Researcher: The target is a DUF6265 domain-containing protein from Stigmatella aurantiaca.

Target sequence: MSQFGWLAGSWHAEDGTTYLEETWSPPEGDSMIGMFRAVKDGTAGFYELMAIEREGDGIVLRMLHFGPQFTPHEGDGRPMKYALVETAGAQQATFETSSEDRVRRIVYRLQQDRTLHIDLLNQEGTPVEQFTLVR

Starting nanobody, numbered sequentially: QVQLVETGGGLVQAGGSLRLSCATSGFDFSFSPAGWYRQAPGKERELVASITLLDRTNYADSVKGRFTISRDNAKNTISLEMNSLKPDDTAVYYCNIGYPYTNGGDNWGQGTQVTVSS

Here is the predicted structure of the unmutated complex.
Amino acid sequence: MSQFGWLAGSWHAEDGTTYLEETWSPPEGDSMIGMFRAVKDGTAGFYELMAIEREGDGIVLRMLHFGPQFTPHEGDGRPMKYALVETAGAQQATFETSSEDRVRRIVYRLQQDRTLHIDLLNQEGTPVEQFTLVR
Amino acid sequence: QVQLVETGGGLVQAGGSLRLSCATSGFDFSFSPAGWYRQAPGKERELVASITLLDRTNYADSVKGRFTISRDNAKNTISLEMNSLKPDDTAVYYCNIGYPYTNGGDNWGQGTQVTVSS
Repeated sequence: MSQFGWLAGSWHAEDGTTYLEETWSPPEGDSMIGMFRAVKDGTAGFYELMAIEREGDGIVLRMLHFGPQFTPHEGDGRPMKYALVETAGAQQATFETSSEDRVRRIVYRLQQDRTLHIDLLNQEGTPVEQFTLVR
Repeated sequence: QVQLVETGGGLVQAGGSLRLSCATSGFDFSFSPAGWYRQAPGKERELVASITLLDRTNYADSVKGRFTISRDNAKNTISLEMNSLKPDDTAVYYCNIGYPYTNGGDNWGQGTQVTVSS
């Protein structure tokens, strides 16, 4: 888990009246916990709770999504699950699912300018969402 | 479970315009990536336009400059403005969320038929 120490901390972006925040705990033992939220015009309406966990010989990213008042969005209550498939040094991690979700891959990259890039990719490898966050 | 309702389709002459609307119960479009898709008979469903959480837009090459996706937070809707319509735009049009609300794959509504006559 120490290989993810570069991801720990608070990351944010502002774009007009939209504020984005992602926070990760330091890696400890077999896990890291994180969250993401979006705030538009001063109102939060989207929360994401995440964990990176060791599972057998692999590492997985799990997440749940919520609206206001933590109203859950996963109808069956089961987290989305992405397996770690690639790392590049201590500055990139790629997670992938075999499910038919629209987001097939999530790529975390810490750039030389110390910005955190998060790409959400579809089955064809085309971004359906991209974030650039700073400390 | 997310339910999506498309409206605004119809029969229009080539060169004409239509505006599609997508409404939902169960989540807030202000905070969701979304897209418009279309499916003509005997063809695969294709992405037509998308809008990200940060309101960035993307379009299929066949509709660039003619179609505009937009978000109305007050009405909790996503719209597709279609101008300069061509017969090749004839299809059933669907909206859907981009992520992360679909852990159940096949959450498509009935769609709305667009028919462009010559």

Modeller: All structures and binding changes here are computed predictions, not measurements.

Researcher: The first trial makes S30→A, L53→Y and G98→H in the nanobody. What happens?

Modeller: The set is predicted to be very harmful. Originally, the backbone of S30 in CDR1 hydrogen-bonds to target K40, L53 in CDR2 rests against target L20, F36 and A38, and G98 in CDR3 grazes target R102. Larger rings may crowd these sites, but the variant has no reliable placement to inspect. The starting design remains the template, our best so far.

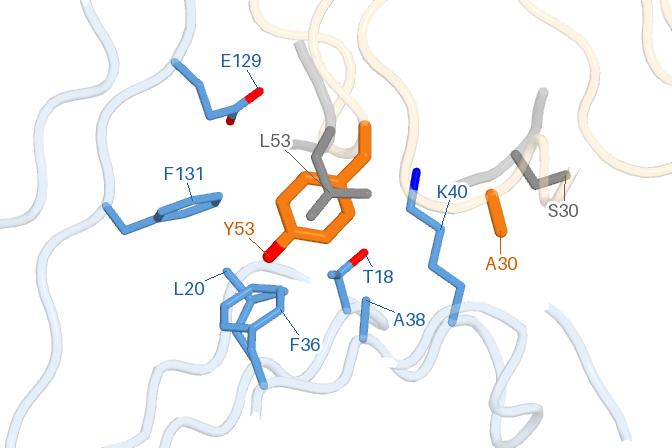
L53→Y and S30→A, overlaid on the earlier pose near target F36, A38 and K40, with old side chains gray, new ones orange and target residues blue. Only one of the repeated predictions is pictured each time, with dashes for its possible hydrogen bonds; the description keeps to bonds found in a majority of the models.

Researcher: What about F31→L, L53→E and N103→D?

Modeller: These are also predicted to be very harmful, leaving the pose uncertain. The template's F31 lies across target A38–K40 and A44–F46, while its N103, in CDR3, hardly reaches the target. Losing the ring and putting a charge in leucine's nonpolar site could both cost packing.

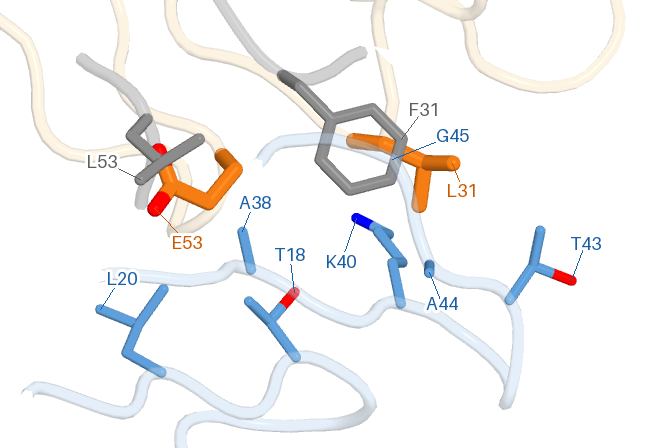
F31→L and L53→E near target L20, A38 and K40.

Researcher: And T52→I, I97→M and N103→R?

Modeller: Again the prediction is very harmful. In the template, T52 touches target E129 and the backbone of I97 bonds to target R102. Without a dependable new pose, the cause stays open.

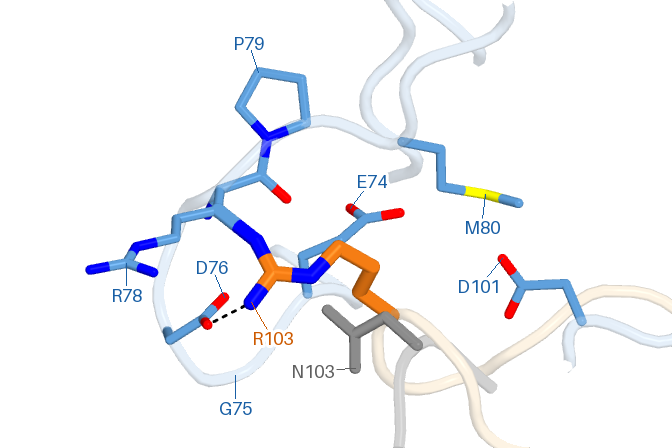
N103→R near target E74, G75 and D101.

Researcher: How do F31→Y, L53→Y, Y101→M and N103→Y fare?

Modeller: They are predicted to be strongly harmful. The template's Y101, in CDR3, leans on target F46, and methionine removes that ring while the other positions gain bulk. The variant's placement is too uncertain to say which matters.

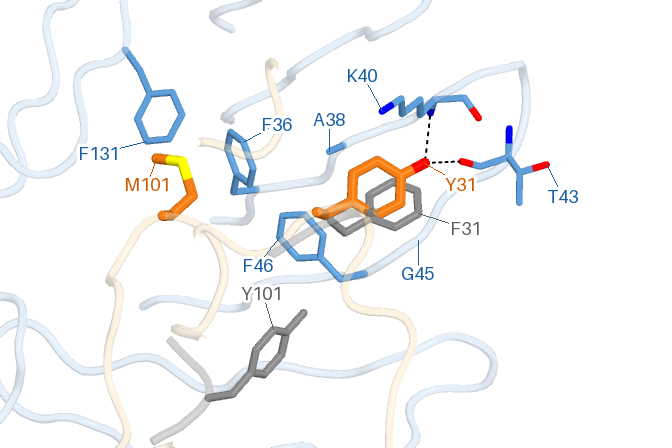
F31→Y and Y101→M near target A38, K40 and F46.

Researcher: Next is F31→T with L53→K.

Modeller: That pair is expected to be very harmful, again with no trustworthy pose. Both replacements make hydrophobic contacts around target A38 more polar, and lysine might also be repelled by target K40.

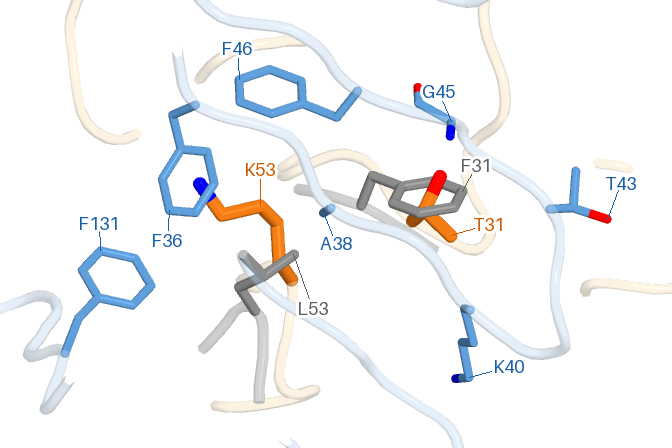
F31→T and L53→K near target A38, K40 and F46.

Researcher: What does Y101→F do alone?

Modeller: It is predicted to be helpful and gives the new template. Where tyrosine touches only target F46, phenylalanine also reaches M63, H65, M80, V103 and L120, and its backbone pairs with target R102 and V103. Nanobody R56 gains a salt bridge to target E129. The ring appears to settle into a largely hydrophobic pocket, anchoring CDR3.

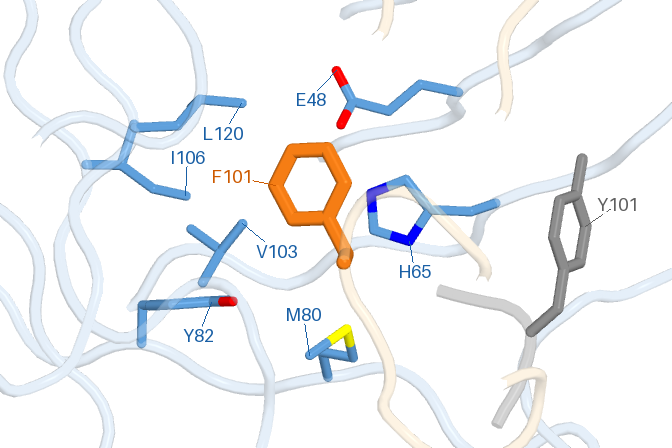
Y101→F among target H65, M80, V103 and L120.

Researcher: From there, what about P33→S, P100→I, F101→Y and N103→P?

Modeller: The combination is predicted to be harmful. Nanobody S33 trades proline's contact with target R102 for a hydrogen bond to E129, and I100 adds target E129 and F131 to its F46 contact. But Y101 loses target F46 and the backbone pairing, and P103 drops asparagine's bonds to target E100–R102. Losing these loop anchors may outweigh the gains.

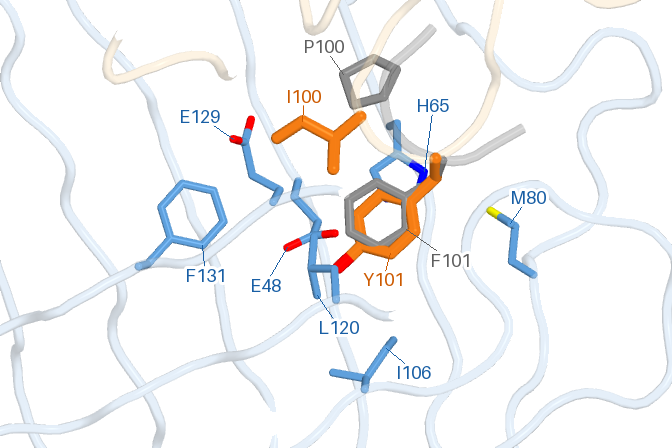
F101→Y and P100→I near target H65, M80, L120 and F131.

Researcher: And S30→D, P100→L and F101→Y?

Modeller: These are predicted to be helpful, and all enter the template. Nanobody D30 keeps the backbone bond to target K40. L100 leaves target F46 for L120 and forms a backbone bond to R102, perhaps because leucine has the amide hydrogen that proline lacks. Y101 now retains the pocket contacts and backbone pairing, and adds a hydrogen bond to target E48. Tyrosine's fit seems to depend on the surrounding loop.

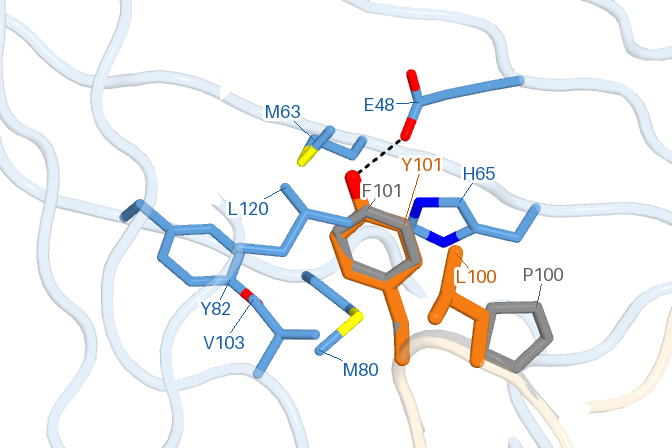
F101→Y and P100→L near target E48, M63, H65 and L120.

Researcher: What comes of P33→I with T52→S?

Modeller: The prediction is helpful, so both are carried forward. By now P33 in CDR1 has no consistent contact, whereas isoleucine lies against target R102, plausibly along its nonpolar stem. The smaller S52 preserves threonine's hydrogen bond to target E129. Nanobody R56 gains contacts with target P127 and Q130, although nanobody D55 loses its salt bridge to K40.

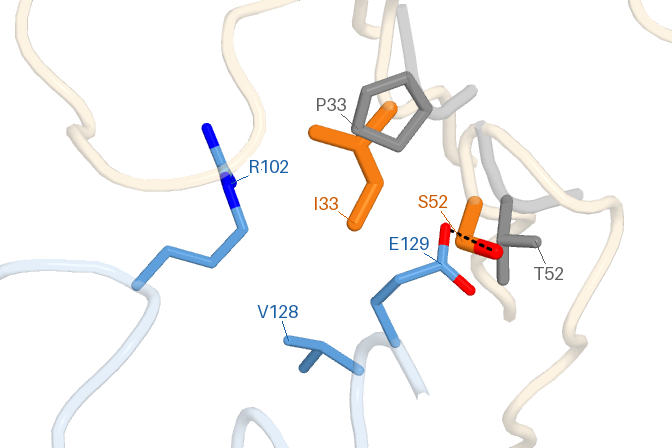
T52→S and P33→I near target R102, V128 and E129.

Researcher: How about L53→F and Y101→G?

Modeller: Together they are predicted to be very harmful. Nanobody F53 touches target A38 and F131 but loses leucine's backbone bonds to K40 and E129. G101 gives up the pocket packing, the bond to target E48 and the backbone pairing. The emptied pocket is a likely cause, though both anchors change.

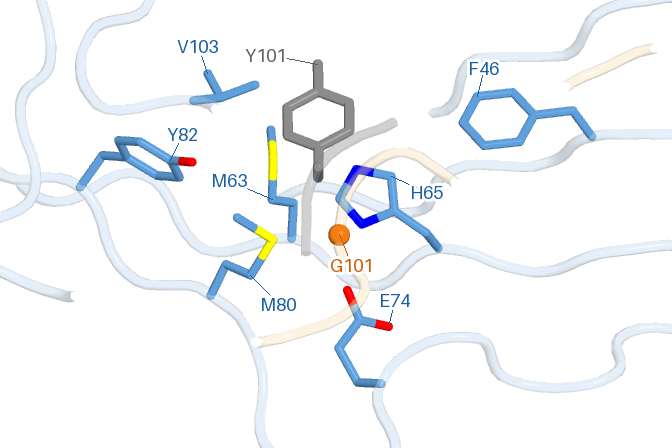
Y101→G near target F46, M63, H65 and M80.

Researcher: Then D30→W, Y99→E, L100→R and Y101→W?

Modeller: This trial comes out very harmful in the prediction. Nanobody W30 touches target K40 without the backbone bond. E99 hydrogen-bonds to target H73, where tyrosine rests, and R100 leaves target L120 and E129; both lose their backbone bonds to R102. W101 occupies the pocket but lacks the backbone pairing and the bond to target E48. CDR3 appears to slip out of alignment.

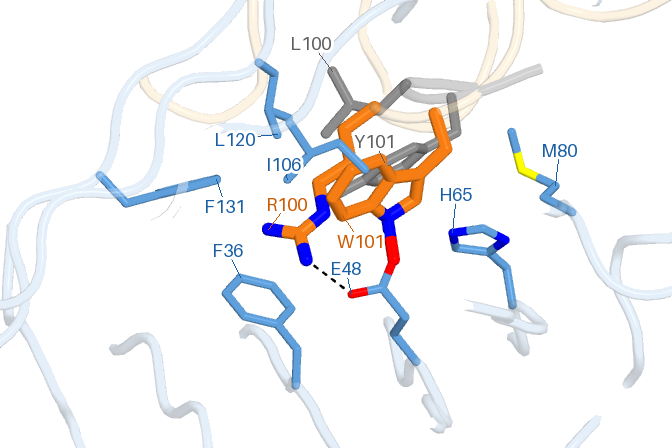
Y101→W and L100→R near target E48, H65, M80 and L120.

Researcher: What if Y101→W comes with R56→I and G98→K?

Modeller: That too is predicted to be very harmful. Nanobody I56 loses arginine's contact with target P127 and its bond to Q130, while K98 brings a positive charge beside target R102. W101 reaches further, to target Y82 and I106, yet again lacks the E48 bond and backbone pairing. Tryptophan may be too large to let the backbones meet, although it never appears alone.

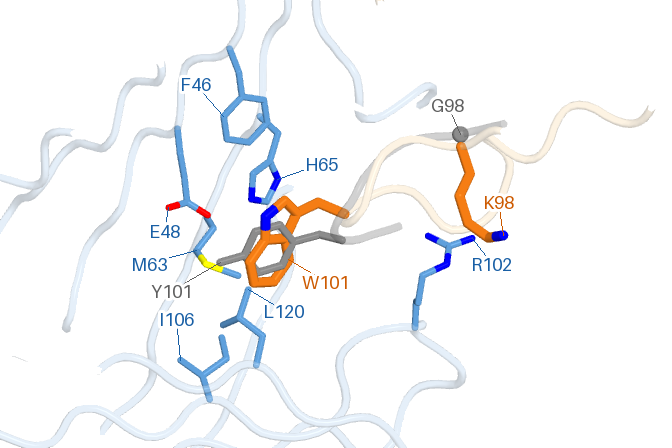
Y101→W and G98→K near target F46, E48, R102 and I106.

Researcher: And the single replacement I33→E?

Modeller: By itself it is predicted to be very harmful. Glutamate keeps the contact with target R102 and adds a salt bridge, but sits near target E129, another negative charge. Nanobody Y99 loses its backbone bond to R102, and Y101 loses target F46 and E48. An acid here seems to disturb CDR3 more than the salt bridge repays.

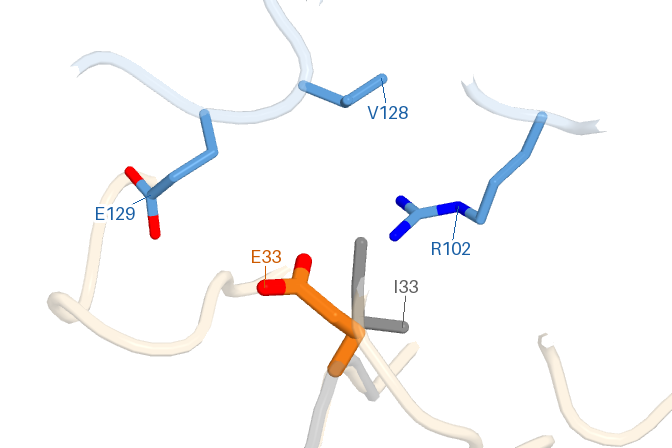
I33→E near target R102, V128 and E129.

Researcher: What about I33→D with L54→I?

Modeller: The predicted effect is again very harmful. Nanobody D33 exchanges isoleucine's packing for a salt bridge with target R102, and Y99 again loses its bond there. In CDR2, I54 shifts from target T18 to L20, and the backbones at both 53 and 54 let go of target E129. Either the acid or isoleucine's branching near the backbone could be responsible.

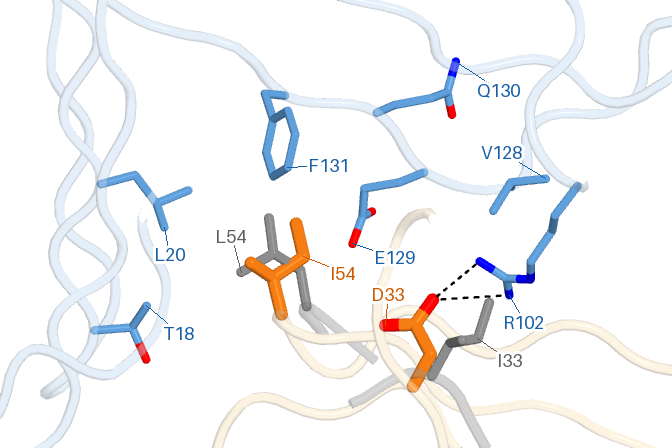
L54→I and I33→D near target L20, R102, E129 and F131.

Researcher: How do A34→V, L53→M, N103→Y and G104→E turn out?

Modeller: They are predicted to be helpful and join the template. Flexible M53 reaches target A38 and F131 while keeping F46 and the backbone bonds to K40 and E129. Nanobody Y103 gives up a bond to target E100 but covers R102 as well as D101. E104 bonds to the backbone of target G75, where glycine has no lasting contact. V34, like alanine, stays off the interface. No replacement can take sole credit.

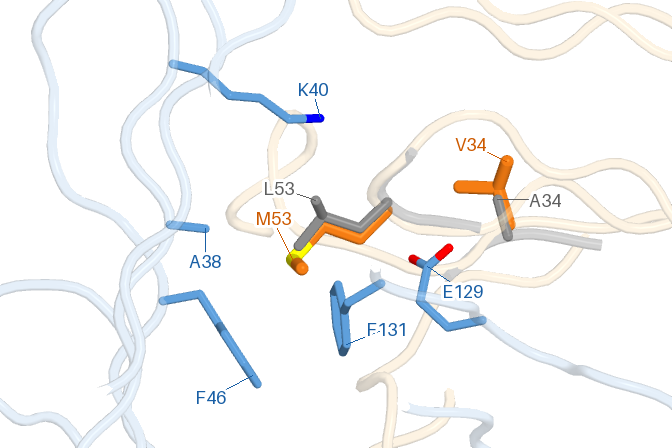
L53→M and A34→V, with target A38, K40, F46 and F131.

Researcher: And F31→Q, M53→F, Y101→G and Y103→P?

Modeller: This set is predicted to be very harmful. Nanobody Q31 bonds to target H73 but loses the ring's contacts with A38, K40 and F46. F53 keeps its backbone bonds but loses target F131, and P103 swaps tyrosine's packing for a backbone bond to target R102. G101 again vacates the pocket. The new polar contacts apparently cannot make up for the lost aromatic packing.

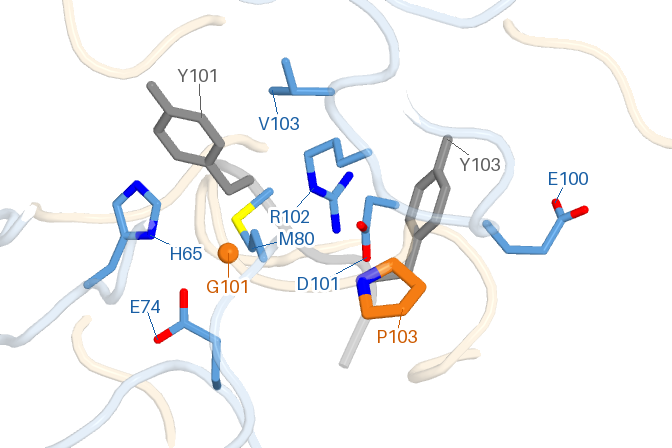
Y101→G and Y103→P near target H65, M80, D101 and R102.

Researcher: Which design is best overall?

Modeller: The template that gains A34→V, L53→M, N103→Y and G104→E, on top of S30→D, P33→I, T52→S and P100→L. It has a confidently modelled interface and is predicted to bind far better than the start.

Final sequence: QVQLVETGGGLVQAGGSLRLSCATSGFDFDFSIVGWYRQAPGKERELVASISMLDRTNYADSVKGRFTISRDNAKNTISLEMNSLKPDDTAVYYCNIGYLYTYEGDNWGQGTQVTVSS

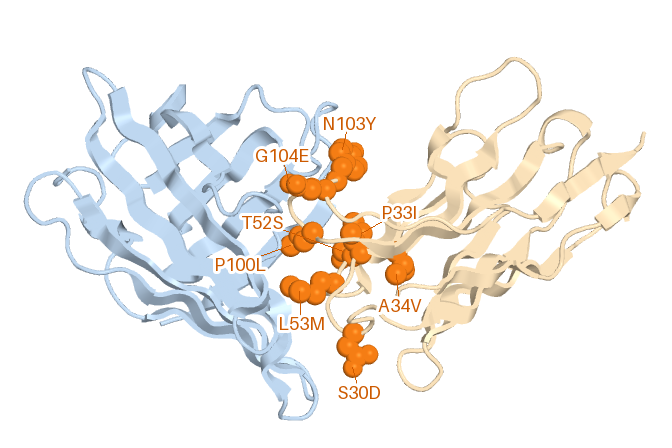
The final complex, with the target pale blue, the nanobody pale orange and side chains that differ from the start as orange spheres.

Researcher: What does this target want from a binder?

Modeller: The predictions favor phenylalanine or tyrosine at nanobody 101, filling the pocket of target F46, M63, H65, M80, V103 and L120. The CDR3 backbone should bond to target R102 and V103, with leucine at nanobody 100 and tyrosine at 99 and 103 alongside. They also favor nanobody F31 and a leucine or methionine at 53 around target A38 and F46, L54 and a small hydroxyl residue at 52 beside target E129, R56 by target P127 and Q130, and nonpolar I33 against target R102.

They disfavor acids at nanobody 33, even with a salt bridge. Less certainly, since these replacements come only in groups, they disfavor glycine or tryptophan at 101, rings or charges at 53, replacing F31, and positive charges at 98 or 100.